The target is a gp53-like domain-containing protein from Bacteroides.

Target sequence: SSLGTKAAQIKEQNLGQNGYRKYEDGLLIQWGYMSPNSMNSTTGEQNVFLSTSFYNDTYTVITTVISSHTLPIVKEIVKKYTSYFITKSIQYGTIAGESYGWFAIDKWKL

Starting nanobody, numbered sequentially along the chain like the target: QVQLQESGGGLVQAGGSLRLSCAASGTSGIIILMGWYRQAPGKERELVASIARNGKADYADSVKGRFTISRDNAKNTVYLQMNSLKPEDTAVYYCAVVVITPGINPEKDWYWGQGTQVTVSS

Predicted starting complex, target first:
């Protein structure tokens, strides 16, 4: 336990499909999967609720689209909150729904 | 399924204060997020504030510094203290919650209350 300068100890975790890992030094990583079921069909926006909160809204989110289409789909991040973020689906300037994975990283404390 | 009981709305003069309350019941799941949205006539519903189980809160820029959200996890109740109210705060305010059931892969989104009117007169 006194060897914490070599590796941060895990504070808590849930390693499920929509999961996270908190470290004692304040690092938080989270990940998940989204279907388009809750996507707003007019705006292409979708709420993505985090399993646990980041310290503030400065965390980085990366999305990866799983598509059966030949045309690419982009999941733009339009807003981040400490407990959820909002994506917008865009395919050549139009709205299209596809499933995607996401990954987020920052801190849960200072 | 989840039932939301809202209270505390009404008519108030500009510069005044109101406190909204919302109690959630009727669910065996975990309420991971509670909050308030509002909708003025002719406008889209917008987030006002939200609060997680650990007390972490988010606010719309337009209310930051004037509104305070809090929750009582034992009572599954969320509160919105609205100070320095302005006519542009006039809207129907909706209590909202996100519920999860551990061990199931459920769809997540906000569940909405019926709304309570807040009117701020100049």
């Amino acid at each position: 336990s006194s060897l914490g300068t070599k590796a941060a100890q895990i504070k808590e975790q849930n390693l499920g499909q929509n999961g996270y890992r908190k470290y004692e030094d304040g690092l938080l990583i989270q990940w998940g999967y989204m279907s388009p079921n809750s996507m707003n069909s007019t705006t292409g926006e979708q709420n993505v609720f985090l399993s646990t909160s980041f310290y503030n809204d400065t965390y980085t989110v990366i999305t990866t689209v799983i598509s059966s289409h030949t045309l690419p789909i982009v999941k733009e991040i339009v807003k981040k909150y400490t407990s959820y973020f909002i994506t917008k689906s865009i395919q050549y300037g139009t709205i299209a729904g596809e499933s995607y994975g996401w990954f987020a990283i920052d801190k849960w404390k200072l | 399924q989840v039932q939301l009981q809202e209270s505390g709305g009404g008519l108030v003069q500009a510069g005044g204060s109101l406190r909204l309350s919302c109690a959630a019941s009727g669910t065996s799941g975990i309420i991971i997020l509670m909050g308030w949205y509002r909708q003025a006539p002719g406008k889209e519903r917008e987030l006002v504030a939200s609060i997680a189980r650990n007390g972490k809160a988010d606010y719309a820029d337009s209310v930051k510094g004037r509104f305070t959200i809090s929750r009582d996890n034992a009572k599954n109740t969320v509160y919105l203290q609205m100070n320095s109210l302005k006519p542009e705060d006039t809207a129907v305010y909706y209590c909202a919650v996100v519920v999860i059931t551990p061990g199931i892969n459920p769809e997540k989104d906000w569940y909405w209350g019926q709304g309570t009117q807040v009117t701020v007169s100049s």

All structures and binding changes here are computed predictions, not measurements.

## Trial 1: E107D + D109Y

The predicted verdict on E107D + D109Y is a large setback. In the starting binder's CDR3, E107 hydrogen-bonds to target S35 and D109 to target N47. Shortening one acid and replacing the other with a bulky ring could disrupt those bonds, but the variant cannot be placed reliably on the target. The starting design remains the incumbent.

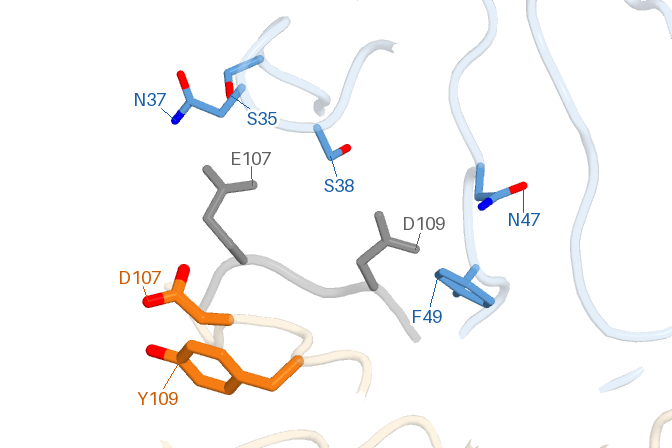
E107D + D109Y laid onto the earlier pose, with old side chains gray, new ones orange, and target residues including S35 and N47 blue. Dashes in these pictures mark polar contacts in a single prediction; only those that persist from model to model count as bonds in the text.

## Trial 2: N54D + K56R + P102G + I104Y

Here's what N54D + K56R + P102G + I104Y does: it raises predicted affinity. In CDR2, R56 keeps the lysine's packing against target S53, Y55 and T82, while its hydrogen bonding moves from the backbone of target Y55 to those of F54 and W108. Arginine's broad, donor-rich head plausibly suits exposed backbone carbonyls.

Binder Y104 reaches target N18, where isoleucine had no lasting contact. Binder position 54 still only grazes target S53, and 102 stays unengaged. No single mutation can take the credit, and all four carry forward.

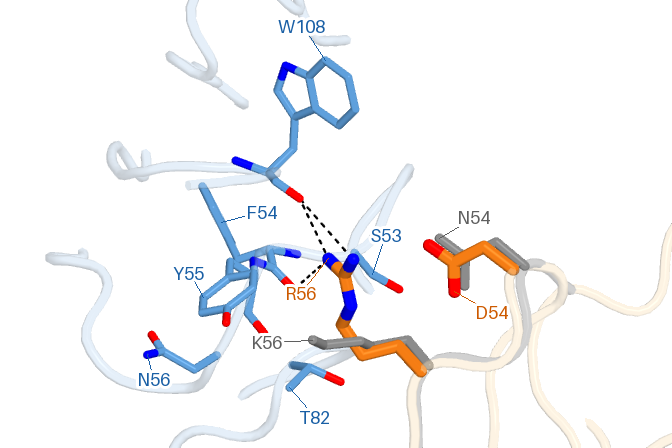
K56R and N54D beside target S53, F54, Y55, T82 and W108.

## Trial 3: I100S + W110L

Introduce I100S + W110L and you get essentially no shift in predicted binding. The smaller L110 keeps target F49 but loses target Y84, and neither residue at binder position 100 makes a lasting contact.

The pose shifts: binder Y104 moves from target N18 to G16, N105 bonds to the target Q17 backbone, and K108 bonds to target S51, while D109 releases target N47. The gains and losses may cancel. The incumbent stays.

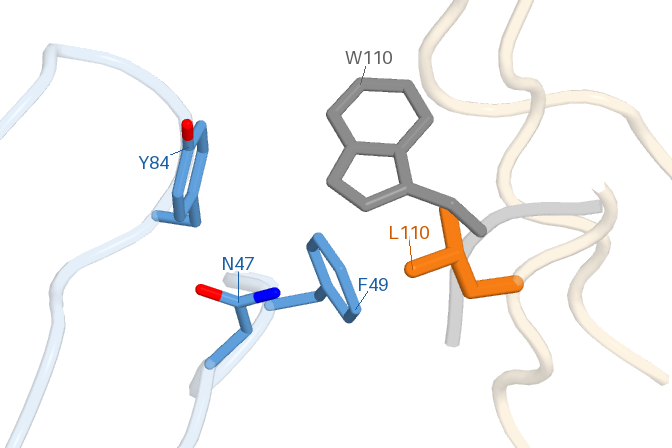
W110L with target N47, F49 and Y84.

## Trial 4: S50G + D109N

After S50G + D109N, predicted affinity is far lower, and no dependable complex emerges. Binder S50 only brushes target Y84, while D109 bonds to target N47. Asparagine can still hydrogen-bond, so the lost charge or a glycine-loosened CDR2 might be responsible. Neither mutation is kept.

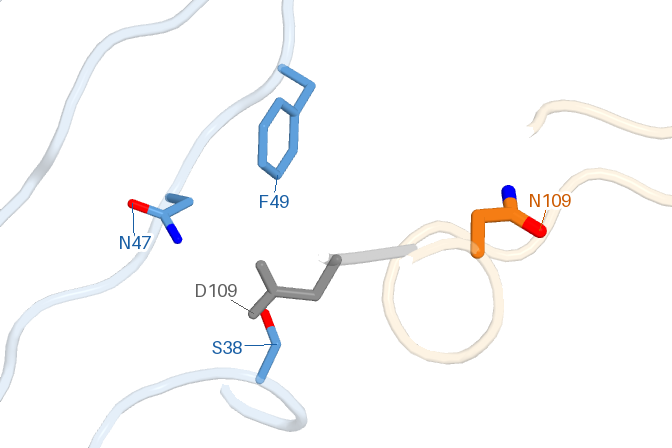
D109N laid onto the earlier pose, near target S38, N47 and F49.

## Trial 5: E107H + D109N

With E107H + D109N, the binder is predicted to hold the target far less tightly. In the incumbent, E107 bonds to target N37 and D109 to target N47, but their replacements' contacts are uncertain. Every variant lacking D109 has fared badly, which suggests the acid matters in this loop arrangement, although it never changes alone. The incumbent stands.

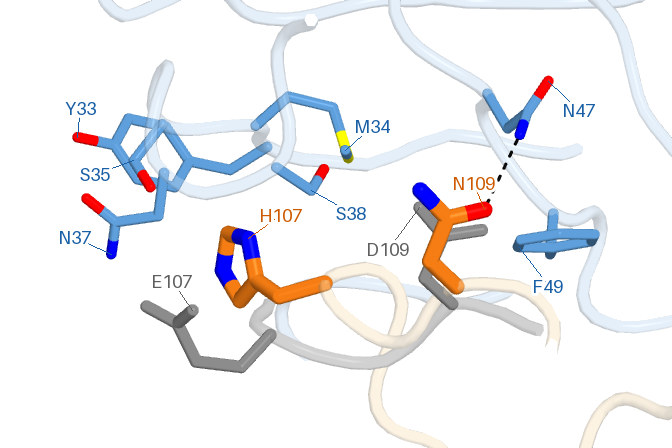
E107H + D109N near target S35, N37 and N47.

## Trial 6: S50V + R56L

S50V + R56L amounts to a large predicted setback, with no trustworthy placement. Leucine cannot reproduce R56's bonds to the backbone of target F54 and W108, and valine adds a branched side chain near target Y84. Either could hurt, and both are dropped.

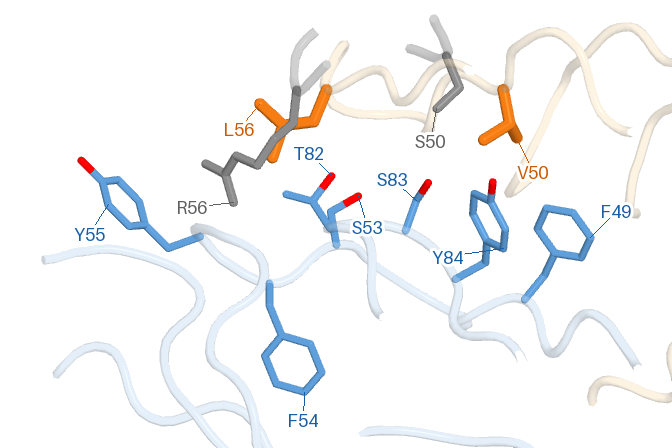
R56L and S50V among target S53, F54, Y55, T82 and Y84.

## Trial 7: S50F + R56S

What S50F + R56S does is sharply lower the computed affinity. The binding geometry is unresolved, but serine is probably too short to cover target S53, Y55 and T82 as R56 does, and phenylalanine may crowd target Y84. The incumbent is unchanged.

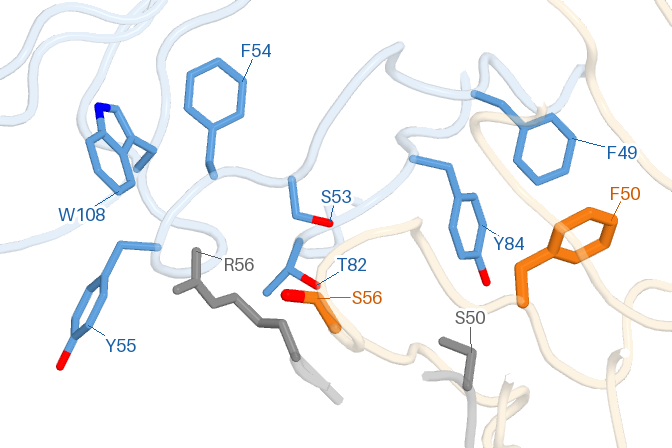
R56S and S50F with target F54, Y55, Y84 and W108.

## Trial 8: A52L + Y104Q + K108F + W110V

Make A52L + Y104Q + K108F + W110V and you get a steep decline in predicted binding. The binder loses the rings lying against target N18 (Y104) and target F49 and Y84 (W110), while large hydrophobes replace the marginally engaged A52 and K108. Without a credible pose the cause stays open, and the set is discarded.

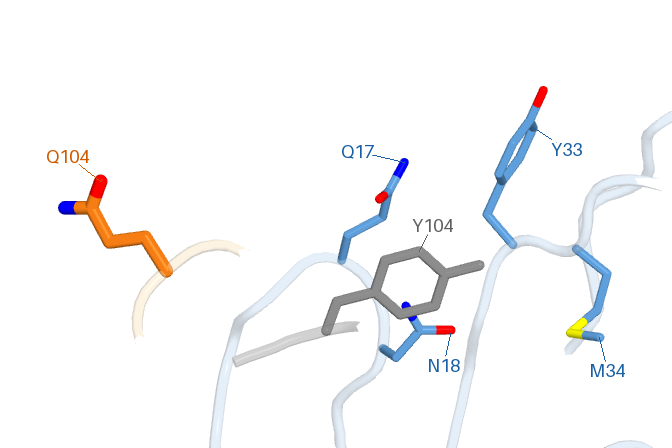
Y104Q laid onto the earlier pose, near target Q17, N18, Y33 and M34.

## Trial 9: P106N + W110L

After P106N + W110L, modelled affinity is higher. Binder P106 only skims target M34 and S38, whereas N106 rests against target N18 and hydrogen-bonds to its backbone. L110 again keeps target F49 and gives up Y84.

In the shifted pose, the binder's N105 backbone bonds to target N18 and K108 bonds to target S51. Binder Y104 leaves target N18, and D109 leaves target N47. Since W110L was neutral alongside I100S, P106N is the likelier contributor, perhaps by freeing the backbone and supplying a polar amide. Both join the incumbent.

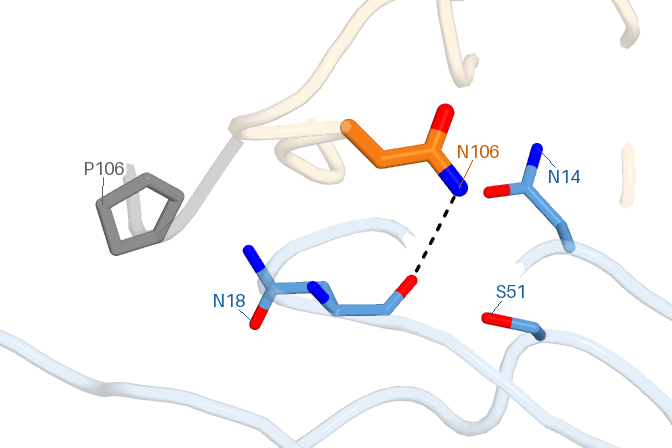
P106N with target N14, N18 and S51, the old binder laid onto the new pose.

## Trial 10: A52S + N105S

With A52S + N105S, the binder is expected to bind more tightly. The mutated residues' own contacts don't explain it: position 52 still grazes target S53 and S83, and 105 keeps its backbone bond to target N18. Elsewhere, R56 gains a hydrogen bond to target S53 and the G103 backbone gains one to target N14, so the benefit may be indirect. Both mutations are kept.

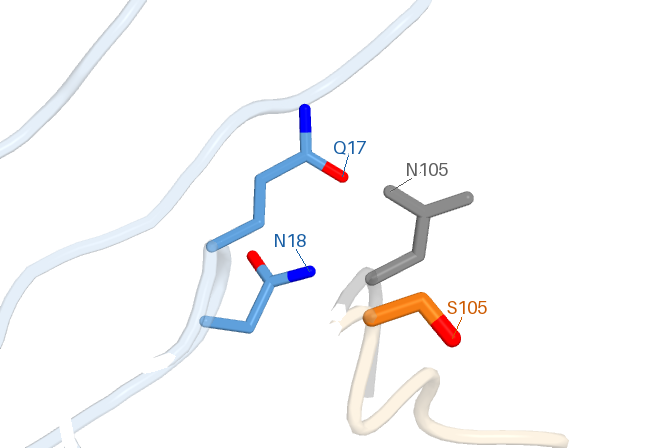
N105S beside target Q17 and N18.

## Trial 11: S105N + N106P

The summary for S105N + N106P is a large predicted setback. The binder loses position 105's backbone bond to target N18 and N106's bonds to target N18 and S51, leaving only glancing contacts there. Binder Y37 also loses its bond to target Y84, and R56 its bond to target S53. New contacts from Y104 to target N18 and E107 to target S35 apparently don't compensate.

N105 was tolerated in trial 9, which makes proline the stronger suspect. The incumbent holds.

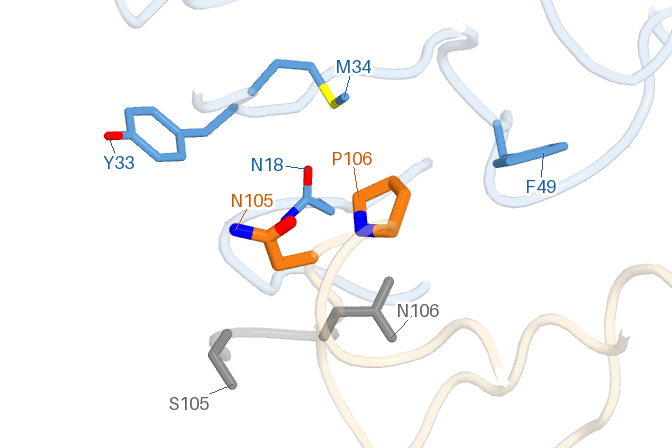
N106P and S105N near target N18, Y33, M34 and F49, the old binder laid onto the new pose.

## Trial 12: R56F + V98I + G103L + Y104N

The effect of R56F + V98I + G103L + Y104N is much lower predicted affinity, with no reliable docking. Phenylalanine lacks R56's hydrogen-bond donors, and isoleucine adds bulk against target F49. Leucine may distort the loop where G103 bonds to target N14, and asparagine removes the ring of Y104, which lies along target G16 and Q17. These possible costs can't be separated, and nothing carries forward.

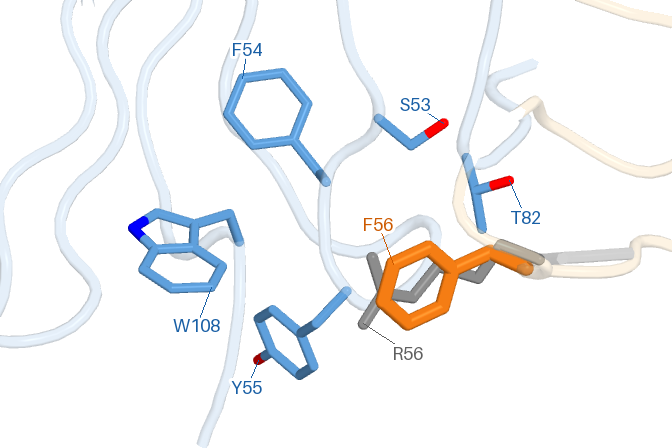
R56F with target S53, F54, Y55, T82 and W108.

## Trial 13: I100S + S105Y

Introduce I100S + S105Y and predicted binding improves. The contacts offer no clear reason: binder position 100 remains unengaged, and Y105 makes the same backbone bond to target N18 as serine did. An effect on CDR3's preferred shape is possible. This variant becomes the incumbent.

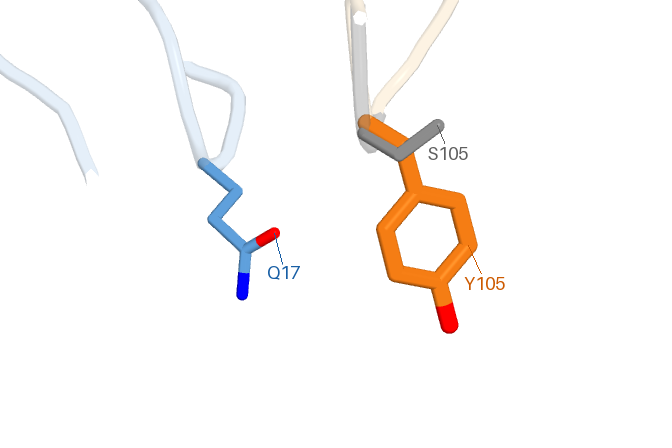
S105Y next to target Q17.

## Trial 14: I32V + R56Y + V98K + K108T

After I32V + R56Y + V98K + K108T, computed affinity is far lower and the pose is uncertain. Tyrosine is unlikely to reproduce R56's bonding network, V98K puts a charge against hydrophobic target F49, and threonine probably cannot span target F49 and S51 as K108 does. Binder I32 has only faint contact with target L50 and S51. All four are rejected.

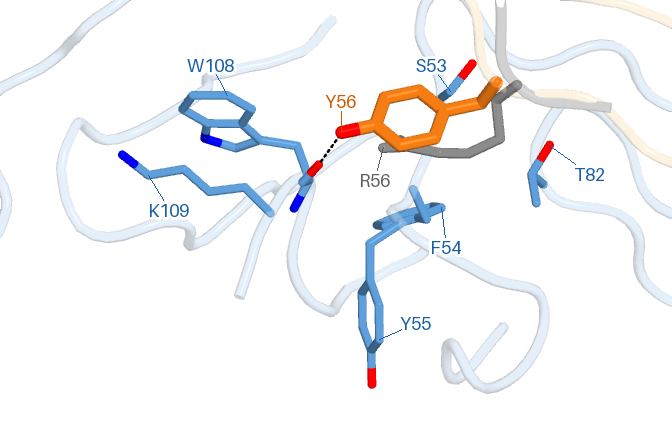
R56Y near target S53, F54, Y55 and W108.

## Trial 15: R56K + Y104I + Y105N + N106P

With R56K + Y104I + Y105N + N106P, the modelled binder holds on far less tightly. K56 lies against target S53 and Y55 but makes none of arginine's hydrogen bonds, suggesting that charge alone is a poor substitute.

Binder I104 keeps the backbone pairing with target Q17 but loses tyrosine's packing, and position 105 switches from target N18 to Q17. P106 bonds to target N18 through its backbone but loses target N14 and S51. The incumbent stays.

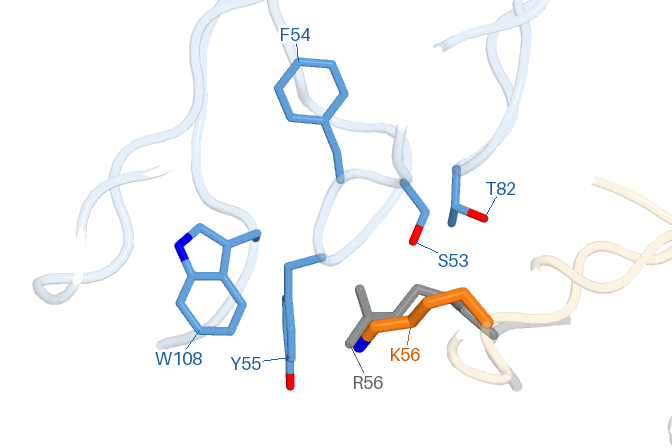
R56K beside target S53, F54, Y55, T82 and W108.

## Trial 16: D58I + Y104T

D58I + Y104T comes out as a large predicted setback. Binder D58 sits against target Y81 and T82, bonding to the threonine's side chain and backbone, whereas nonpolar I58 makes no lasting contact. T104 hardly reaches target Q17, losing Y104's packing and backbone pairing. The binder adopts a different pose, plausibly because both CDR2 and CDR3 lose a foothold. Neither mutation is kept.

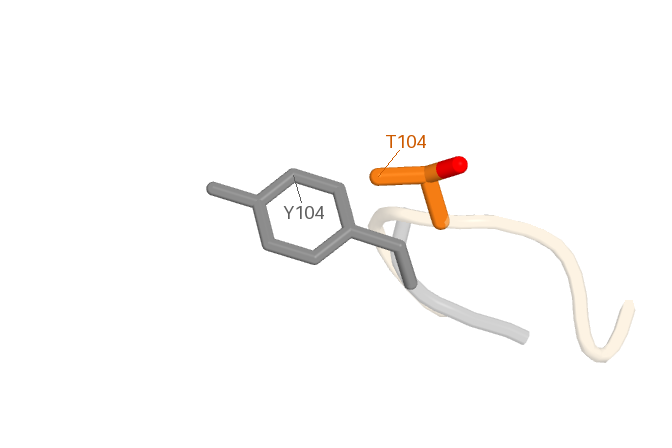
Y104T with the old binder laid onto the new pose and no target residue close enough to draw.

## The resulting design

The best design comes from trial 13 and is predicted to bind far better than the start, with a confidently modelled interface. It carries A52S + N54D + K56R + I100S + P102G + I104Y + N105Y + P106N + W110L.

Final sequence: QVQLQESGGGLVQAGGSLRLSCAASGTSGIIILMGWYRQAPGKERELVASISRDGRADYADSVKGRFTISRDNAKNTVYLQMNSLKPEDTAVYYCAVVVSTGGYYNEKDLYWGQGTQVTVSS

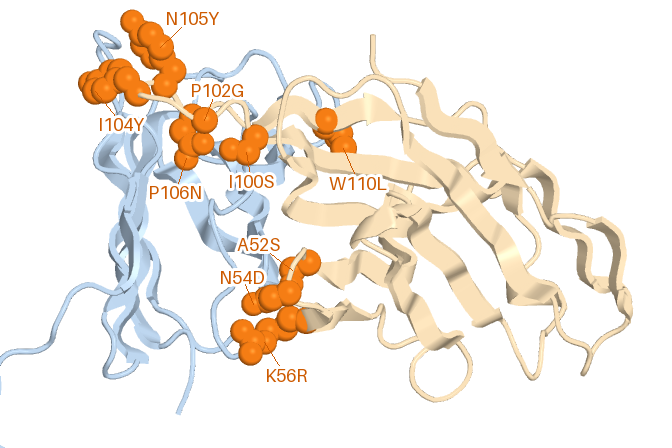
The final complex, with the target pale blue, the binder pale orange and side chains that differ from the start as orange spheres.

Because mutations always came in groups, preferences at single positions are inferences. The predictions favor hydrophobic cover for target F49, Y81 and Y84, supplied by binder L33, L47, V98 and L110, with binder Y37 hydrogen-bonding to target Y84. Position 110 tolerates either leucine or tryptophan.

In CDR2, they favor arginine at 56 for target S53 and the backbone of target F54, Y55 and W108. Aspartate at 58 suits target T82, aspartate at 54 ends up bonding to target S53, and serines fit at 50 and 52.

In CDR3, they favor a backbone at 103 to 105 that bonds to target N14, Q17 and N18, with glycine at 103 and tyrosine at 104, while 105 accepts varied side chains. Asparagine at 106 bridges target N18 and S51, and lysine at 108 spans target F49 and S51.

The predictions argue against replacing binder R56 or D58, returning proline to 106, putting charge at 98 or adding hydrophobic bulk at 50 or 52. Removing binder D109 also looks risky, although its bond to the target is absent from the final pose.